# Designing a nanobody against 7,8-dihydroneopterin aldolase

Target, 7,8-dihydroneopterin aldolase from Bacteroidota: MTTITIEGMEFYAPIGHFEEEQIIGTYFEVDLSFEVHTDNAEISDNLNDTVDYSRVYRIIKSIMTEKCNLLEHVCHKILTTITKEFNEIQSAKVKVSKLNPAMGGKINRVSVEKLFHI

Starting nanobody, numbered sequentially like the target: EVQLVESGGGLVQPGGSLRLSCAASGRDFSIYASGWFRQAPGKGRELVASIAGSGSITYYPDSVEGRFTISRDNAKRMVYLQMNSLRAEDTAVYYCAALILRGGGSPKLYWGQGTQVTVSS

The two are predicted to dock like this:
């Protein structure tokens, strides 16, 4: 069992509760970790025996371009799509952070974290 | 009251450059994002550059990537758009926009009045 982590994925995205945020867009950071069995890849050094990290990133990038109101829904979409695409994934954790949120104070980020497990 | 005023538009030849400026005036507000949009005749308004309120993270659509640069001077409350390698299809009215929160309300998107950019020989 191996944990694979893709951290600090930055996106500009039309995501937010307010329509004004969706028009001008805002900035996000996504962190994803997941557990897989990599026994064959560890022995074979074969890319086909492991989860392709570039495909995972491209799926997340596509999801982040979609108009969405809630960070919770973005997390849900990421987890459901990734676990459907890669049935090797035994568990996953995603955190979606909105940077510099317009909440009336000096706040660096607000985040939603969601877990998936079999 | 928050007001955004653009300047720096004009007529330029293809391949030329222009620098647009946007001044924000008023009191008791915070800017959470700034951007430049453009609207050509008969077309919708489209984003051409965005910059986070912190000033370090930017976004450009493919149509202007590598040719346009957004920047800001928070002390002067200025946002700039450097436009290089201009093409006829860049002809439009350019609008400054800012996502602004005042008091305890929800964030609002404020717009300038627009400045004309014409790229023609």

All structures and outcomes here are computed predictions, not experimental measurements.

## Design 1: alanine 97 to serine, leucine 109 to serine

In the binder's CDR3, Ala97 grazes target Ile24, while Leu109 rests against target Glu20, Ile23 and Ile24. Is this variant predicted to improve on the starting design?

Result: No, a large step backward. No reliable pose emerges. Small polar serines probably cover the two isoleucines poorly, though neither mutation is tested alone.

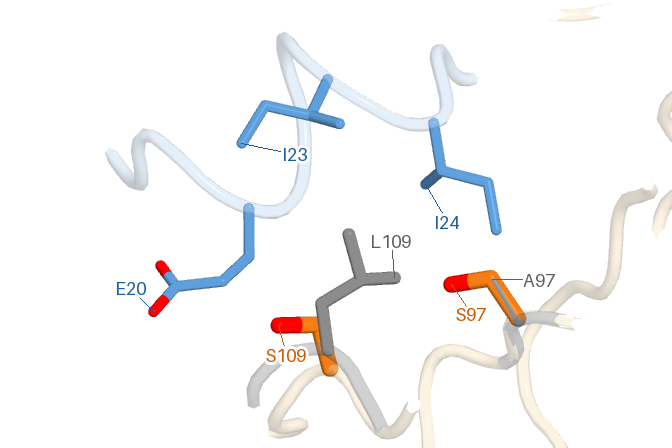
Serines 97 and 109 overlaid on the earlier pose near target Glu20, Ile23 and Ile24, with old side chains gray, new ones orange and target residues blue. In every panel, a dashed line is a polar contact in that particular model; some don't hold up in repeat predictions, and the text doesn't count them.

## Design 2: leucine 109 to glutamate

Binder Leu109 again starts against target Glu20, Ile23 and Ile24. If our budget covers only predicted gains in binding, does this mutation qualify?

Result: It doesn't; predicted binding falls sharply. The model cannot place the binder confidently. A negative charge likely suits neither the greasy isoleucines nor the acidic Glu20.

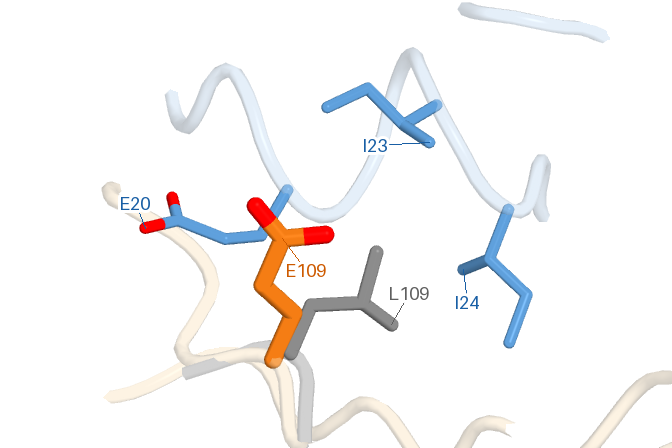
Leucine 109 to glutamate, overlaid on the earlier pose beside target Glu20, Ile23 and Ile24.

## Design 3: serine 30 to arginine, alanine 33 to isoleucine

In CDR1, Ser30 has no consistent partner and Ala33 touches target Ile24. Is predicted binding worse or better?

Result: Much better, and both mutations carry forward. Ile33 reaches target Ile24, Thr26 and Tyr27, while Arg30 brushes Gly104. Binder Ser50 gains a hydrogen bond to target Tyr12, and Ala52 a backbone one to Tyr27. The larger hydrophobe plausibly fills spare room, but the credit belongs to the pair.

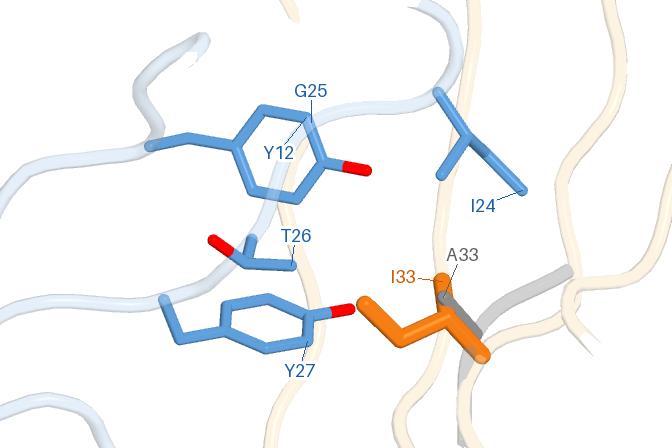
Alanine 33 to isoleucine, with target Tyr12, Ile24, Thr26 and Tyr27.

## Design 4: leucine 99 to tyrosine, leucine 109 to tyrosine

Both binder leucines touch target Glu20 and Ile24, and Leu109 also meets Ile23. Should we expect an improvement on the best design so far?

Result: No, a large step backward. The pose becomes uncertain. Two aromatic rings may be too bulky against this target helix.

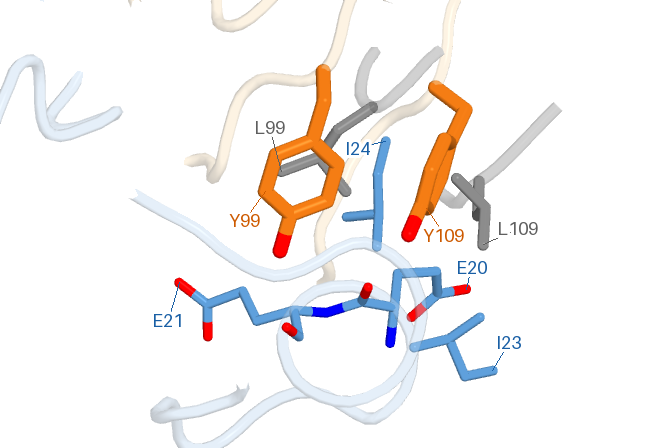
Tyrosines 99 and 109, with target Glu20, Glu21, Ile23 and Ile24.

## Design 5: tyrosine 32 to methionine, isoleucine 51 to methionine

Binder Tyr32 lies against target Pro101 and Ala102 and hydrogen-bonds to the Gly104 backbone. Ile51, in CDR2, makes a backbone hydrogen bond with target Tyr27. Does this pair earn a place in our budget?

Result: It doesn't; predicted binding drops steeply. Met32 keeps only Ala102. Met51 retains its bond, but the Ser50 bond to Tyr12 and the Ala52 bond to Tyr27 disappear. Those losses may outweigh a new bond from Arg30 to the target's Gly105 backbone.

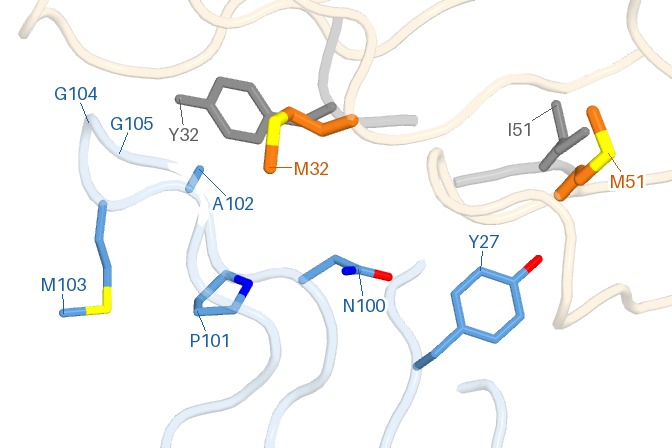
Methionines 32 and 51, with target Tyr27, Pro101, Ala102 and Gly104.

## Design 6: proline 107 to glutamine, leucine 109 to arginine

Binder Pro107 sits on target Phe18, and Leu109 on Glu20, Ile23 and Ile24. Does modelled binding get worse or better?

Result: Much worse. No dependable pose is found. Arginine could in principle pair with Glu20, but both mutations put polar groups against hydrophobic surface, a likely cost.

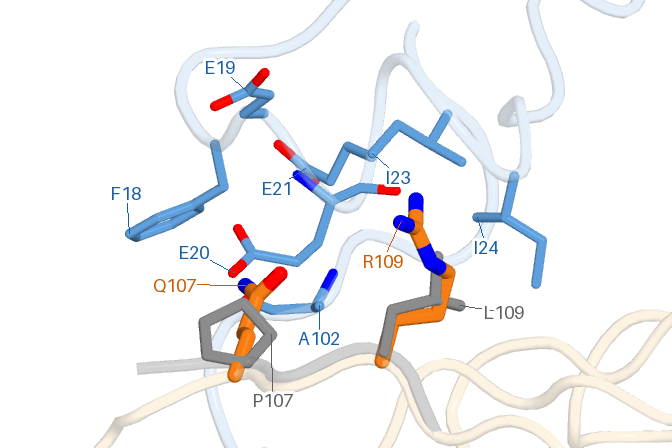
Glutamine 107 and arginine 109, overlaid on the earlier pose near target Phe18, Glu20, Ile23 and Ile24.

## Design 7: serine 50 to tyrosine, isoleucine 51 to proline

Binder Ser50 hydrogen-bonds to target Tyr12 and Tyr27, and Ile51 bonds to Tyr27 through the backbone. Is this variant predicted to beat the best design so far?

Result: No, it falls far behind. Tyr50 spreads over target Tyr12, Gly25, Thr26 and Tyr27 and bonds to the Gly25 backbone, but positions 50 to 52 lose their hydrogen bonds to Tyr27. Proline lacks a backbone NH and tyrosine needs room, so either could disrupt this pairing.

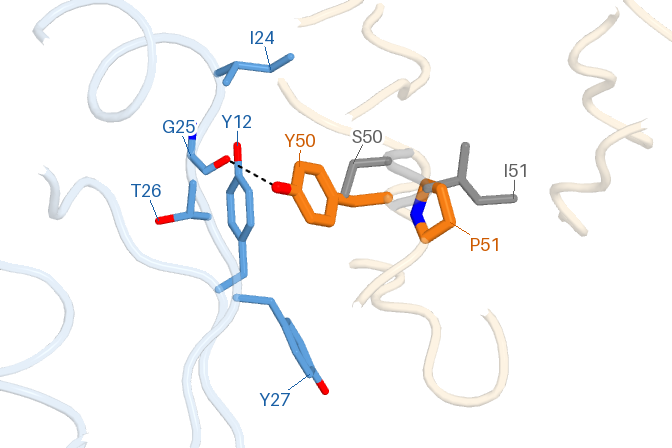
Tyrosine 50 and proline 51, with target Tyr12, Gly25, Thr26 and Tyr27.

## Design 8: tyrosine 32 to asparagine, isoleucine 57 to valine

Binder Tyr32 contacts target Pro101, Ala102 and Gly104. Ile57 touches target Tyr27 and Leu99, with a backbone hydrogen bond to Tyr27. Does this pair qualify as a predicted gain?

Result: It doesn't; predicted binding is about flat, so neither mutation stays. Asn32 keeps Ala102 and bonds to the target's Asn100 backbone, while Val57 holds Tyr27 but loses Leu99. One hydrogen bond may be substituting for another.

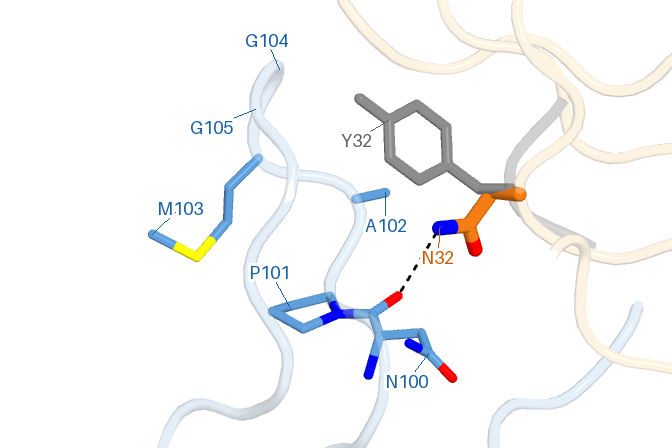
Tyrosine 32 to asparagine, beside the target loop from Asn100 to Gly105.

## Design 9: isoleucine 33 to serine, leucine 99 to tyrosine

Binder Ile33 covers target Ile24, Thr26 and Tyr27, and binder Leu99 meets Glu20 and Ile24. Is binding expected to be worse or better?

Result: Much worse. Ser33 only skims the target, although Tyr99 adds target Glu21 and Ala102. Lost hydrophobic packing at 33 would fit design 3, but Tyr99 may also contribute.

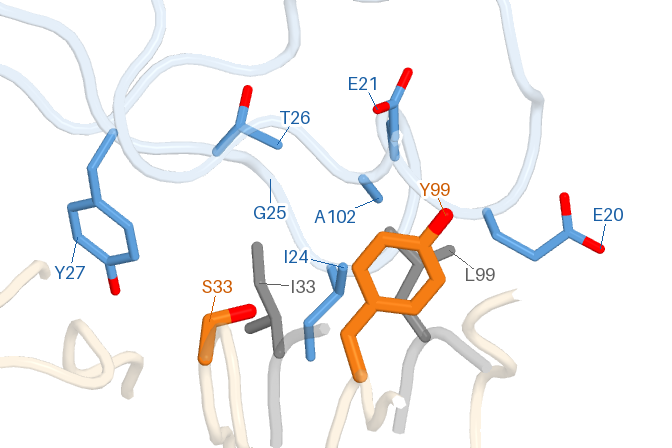
Serine 33 and tyrosine 99, with target Glu20, Glu21, Ile24, Tyr27 and Ala102.

## Design 10: serine 50 to leucine

Binder Ser50 nestles against target Tyr12 and hydrogen-bonds to it and Tyr27. Does the model see an improvement on the best design so far?

Result: No, a large step backward. Leu50 touches target Tyr12 and Ile24 but loses serine's hydrogen bonds, and binder Ile51 and Ala52 lose their backbone bonds to Tyr27. As with tyrosine, a larger side chain seems to push this strand away.

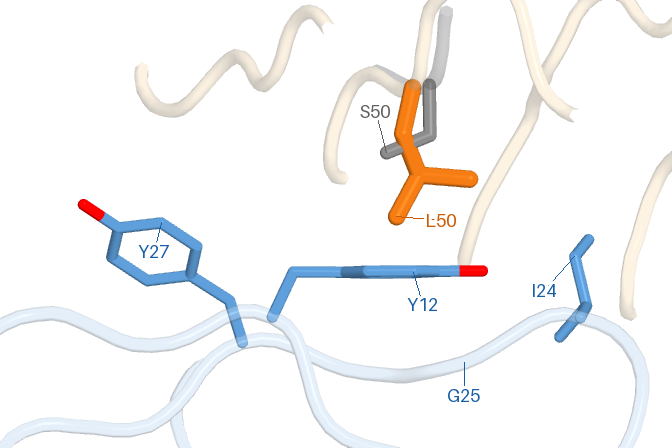
Serine 50 to leucine, with target Tyr12, Ile24, Gly25 and Tyr27.

## Design 11: leucine 109 to proline

Binder Leu109 lies across target Glu20, Ile23 and Ile24. Is proline worth our budget?

Result: It isn't; predicted binding goes far down. The binder has no convincing placement. Proline is nonpolar, but probably lacks leucine's reach and may distort the backbone.

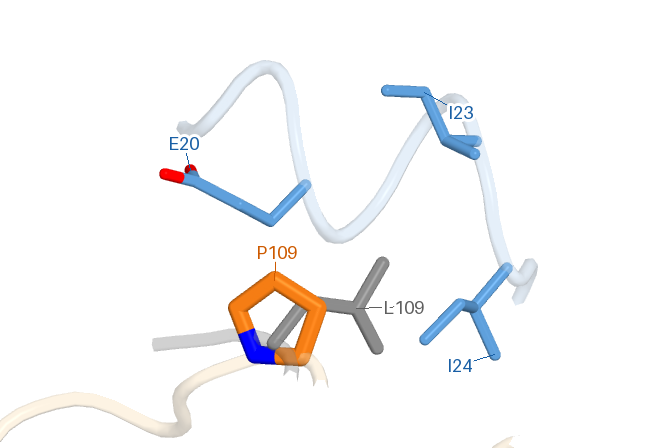
Leucine 109 to proline, with target Glu20, Ile23 and Ile24.

## Design 12: alanine 52 to asparagine

Binder Ala52 touches target Tyr27 and makes a backbone hydrogen bond to it. Is computed binding worse or better with asparagine?

Result: Better, and the mutation carries forward. Asn52 still touches Tyr27 and now hydrogen-bonds to target Asn100. Its amide can both donate and accept, and this new link apparently outweighs losing the backbone bond and the Ser50 bond to Tyr12.

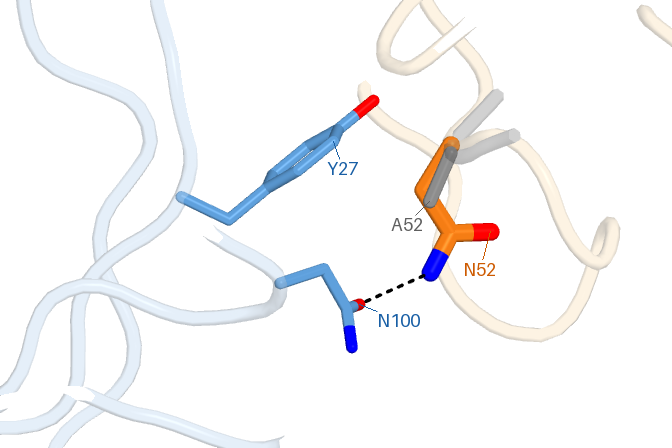
Alanine 52 to asparagine, with target Tyr27 and Asn100.

## Design 13: isoleucine 57 to valine, leucine 109 to tyrosine

Binder Ile57 now touches only target Tyr27, while Leu109 still meets Glu20, Ile23 and Ile24. Is an improvement on the best design so far predicted?

Result: No, a large step backward. The model settles on no trustworthy pose. Val57 was tolerated in design 8, making the bulky Tyr109 the likelier cause.

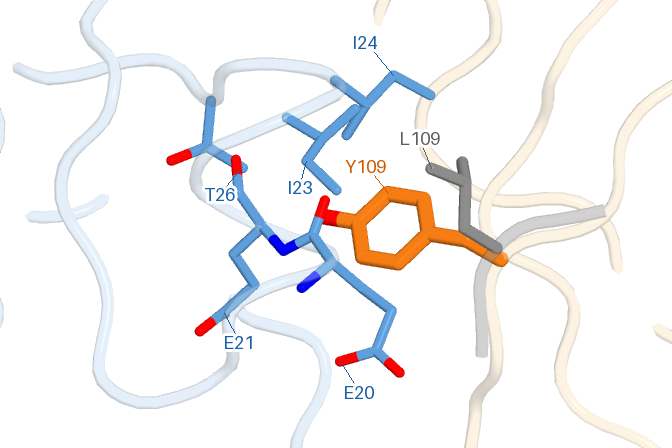
Leucine 109 to tyrosine, overlaid on the earlier pose near target Glu20, Ile23 and Ile24.

## Design 14: isoleucine 57 to arginine, isoleucine 100 to valine

Binder Ile57 leans on target Tyr27, and binder Ile100 has no lasting target contact. Does this pair qualify for our budget?

Result: It qualifies; predicted binding goes up, and both mutations carry forward. Arg57 packs against target Tyr27 and Leu99 with a backbone bond to Tyr27, and Ser50 regains its bond to Tyr12. Arginine's long stem may help despite the like charge of target Arg109 nearby. Val100 makes no steady contact, but could act indirectly.

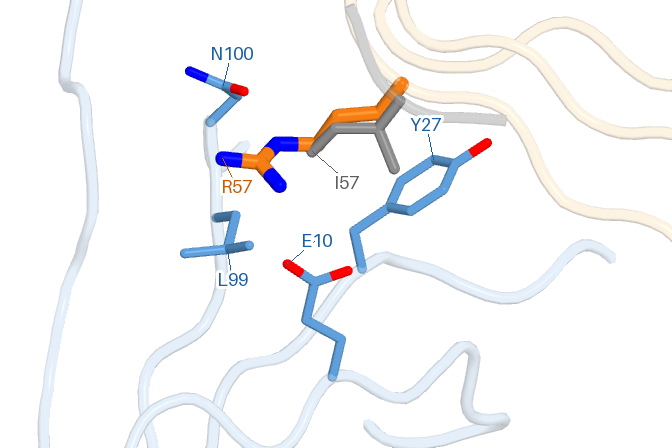
Isoleucine 57 to arginine, with target Glu10, Tyr27, Leu99 and Asn100.

## Design 15: tyrosine 59 to valine, leucine 109 to phenylalanine

Binder Tyr59 rests on target Tyr12, and Leu109 on Glu20, Ile23 and Ile24. Is predicted binding worse or better?

Result: Much worse. Both new residues keep the same partners, so the contacts do not explain the drop. A poorer fit at either position is possible.

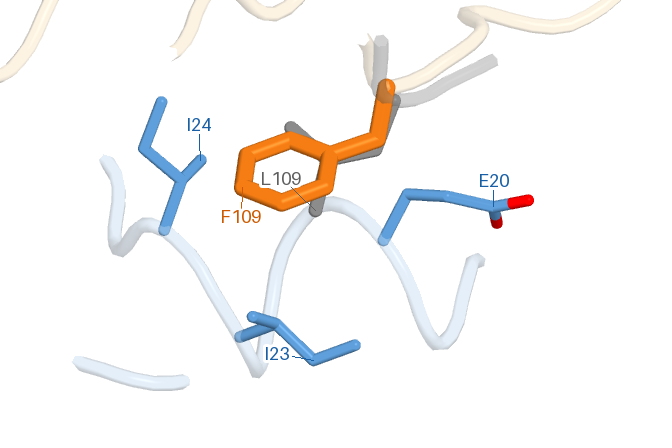
Leucine 109 to phenylalanine, with target Glu20, Ile23 and Ile24.

## Design 16: arginine 57 to aspartate, proline 107 to arginine

Binder Arg57 contacts target Tyr27 and Leu99 near Arg109, while Pro107 sits on Phe18. Is this variant expected to improve on the best design so far?

Result: No, it falls far behind. Asp57 removes the like-charge pairing but loses target Leu99. Arg107 keeps Phe18 and bonds to the target's Ala102 backbone, while binder Ser106 leaves Phe18. Reduced packing, or a loop loosened without proline, may be responsible.

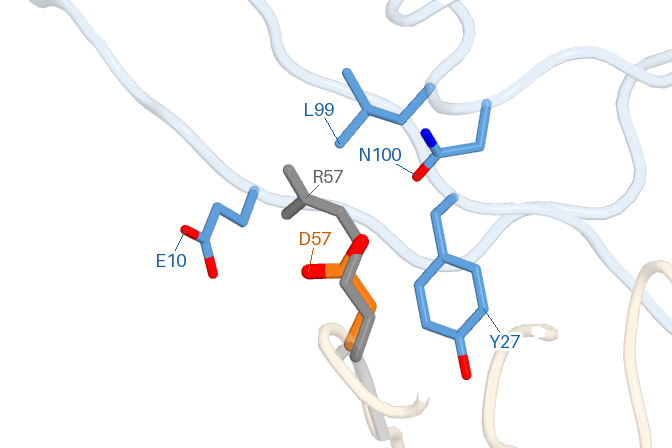
Arginine 57 to aspartate, with target Glu10, Tyr27, Leu99 and Asn100.

## Design 17: serine 106 to threonine

Binder Ser106 touches target Phe18. Does threonine qualify as a predicted gain?

Result: It doesn't; predicted binding is roughly flat, so serine stays. Thr106 also touches Phe18, and its extra methyl seems to add little.

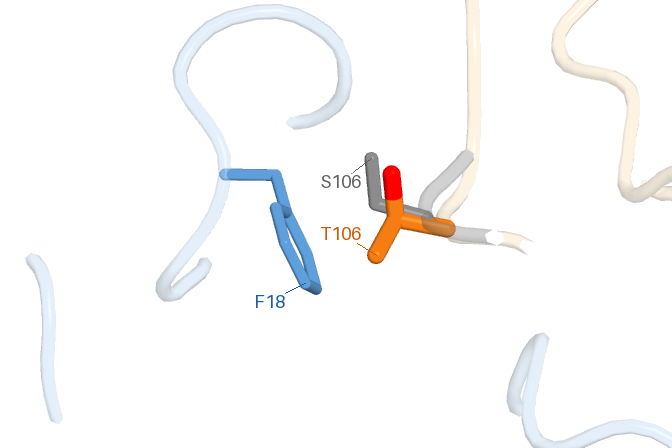
Serine 106 to threonine, with target Phe18.

## The final design and what this target wants

Design 14 is the best overall, with a confidently modelled interface and much better predicted binding than the start. It carries Arg30, Ile33, Asn52, Arg57 and Val100.

Final nanobody: EVQLVESGGGLVQPGGSLRLSCAASGRDFRIYISGWFRQAPGKGRELVASINGSGSRTYYPDSVEGRFTISRDNAKRMVYLQMNSLRAEDTAVYYCAALVLRGGGSPKLYWGQGTQVTVSS

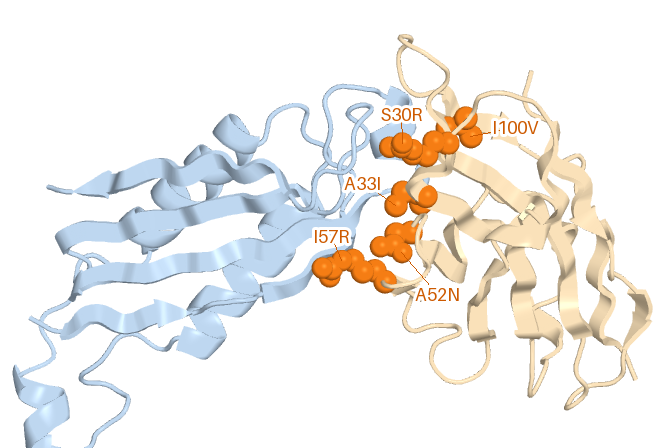
The whole final complex, with the target pale blue, the binder pale orange and side chains that differ from the start as orange spheres.

The predictions favor aliphatic cover for the target helix bearing Glu20, Ile23 and Ile24: binder Leu109, Leu99 and Ile33, supported by framework Phe37. Every design replacing Leu109 fares far worse, although only glutamate and proline are tested alone.

At target Tyr12 and Tyr27, they favor a small, hydrogen-bonding Ser50 and intact backbone bonds from CDR2, with binder Leu47 and Tyr59 against Tyr12. Asn52 adds a polar link to target Asn100, and the long Arg57 reaches target Leu99, though its benefit is seen only alongside Val100.

Around the target loop from Asn100 to Gly105, binder Tyr32 supplies packing and Arg30 a hydrogen bond, with asparagine apparently tolerable at 32. Target Phe18 is met by binder Pro107 and either serine or threonine at 106.

The predictions argue against bulk at binder position 50, charge or proline at 109 and, less certainly, aromatic rings at 99 or 109 and polar replacements at 33 or 107. Extra contacts bring no predicted gain here when they cost the backbone bonds to target Tyr27.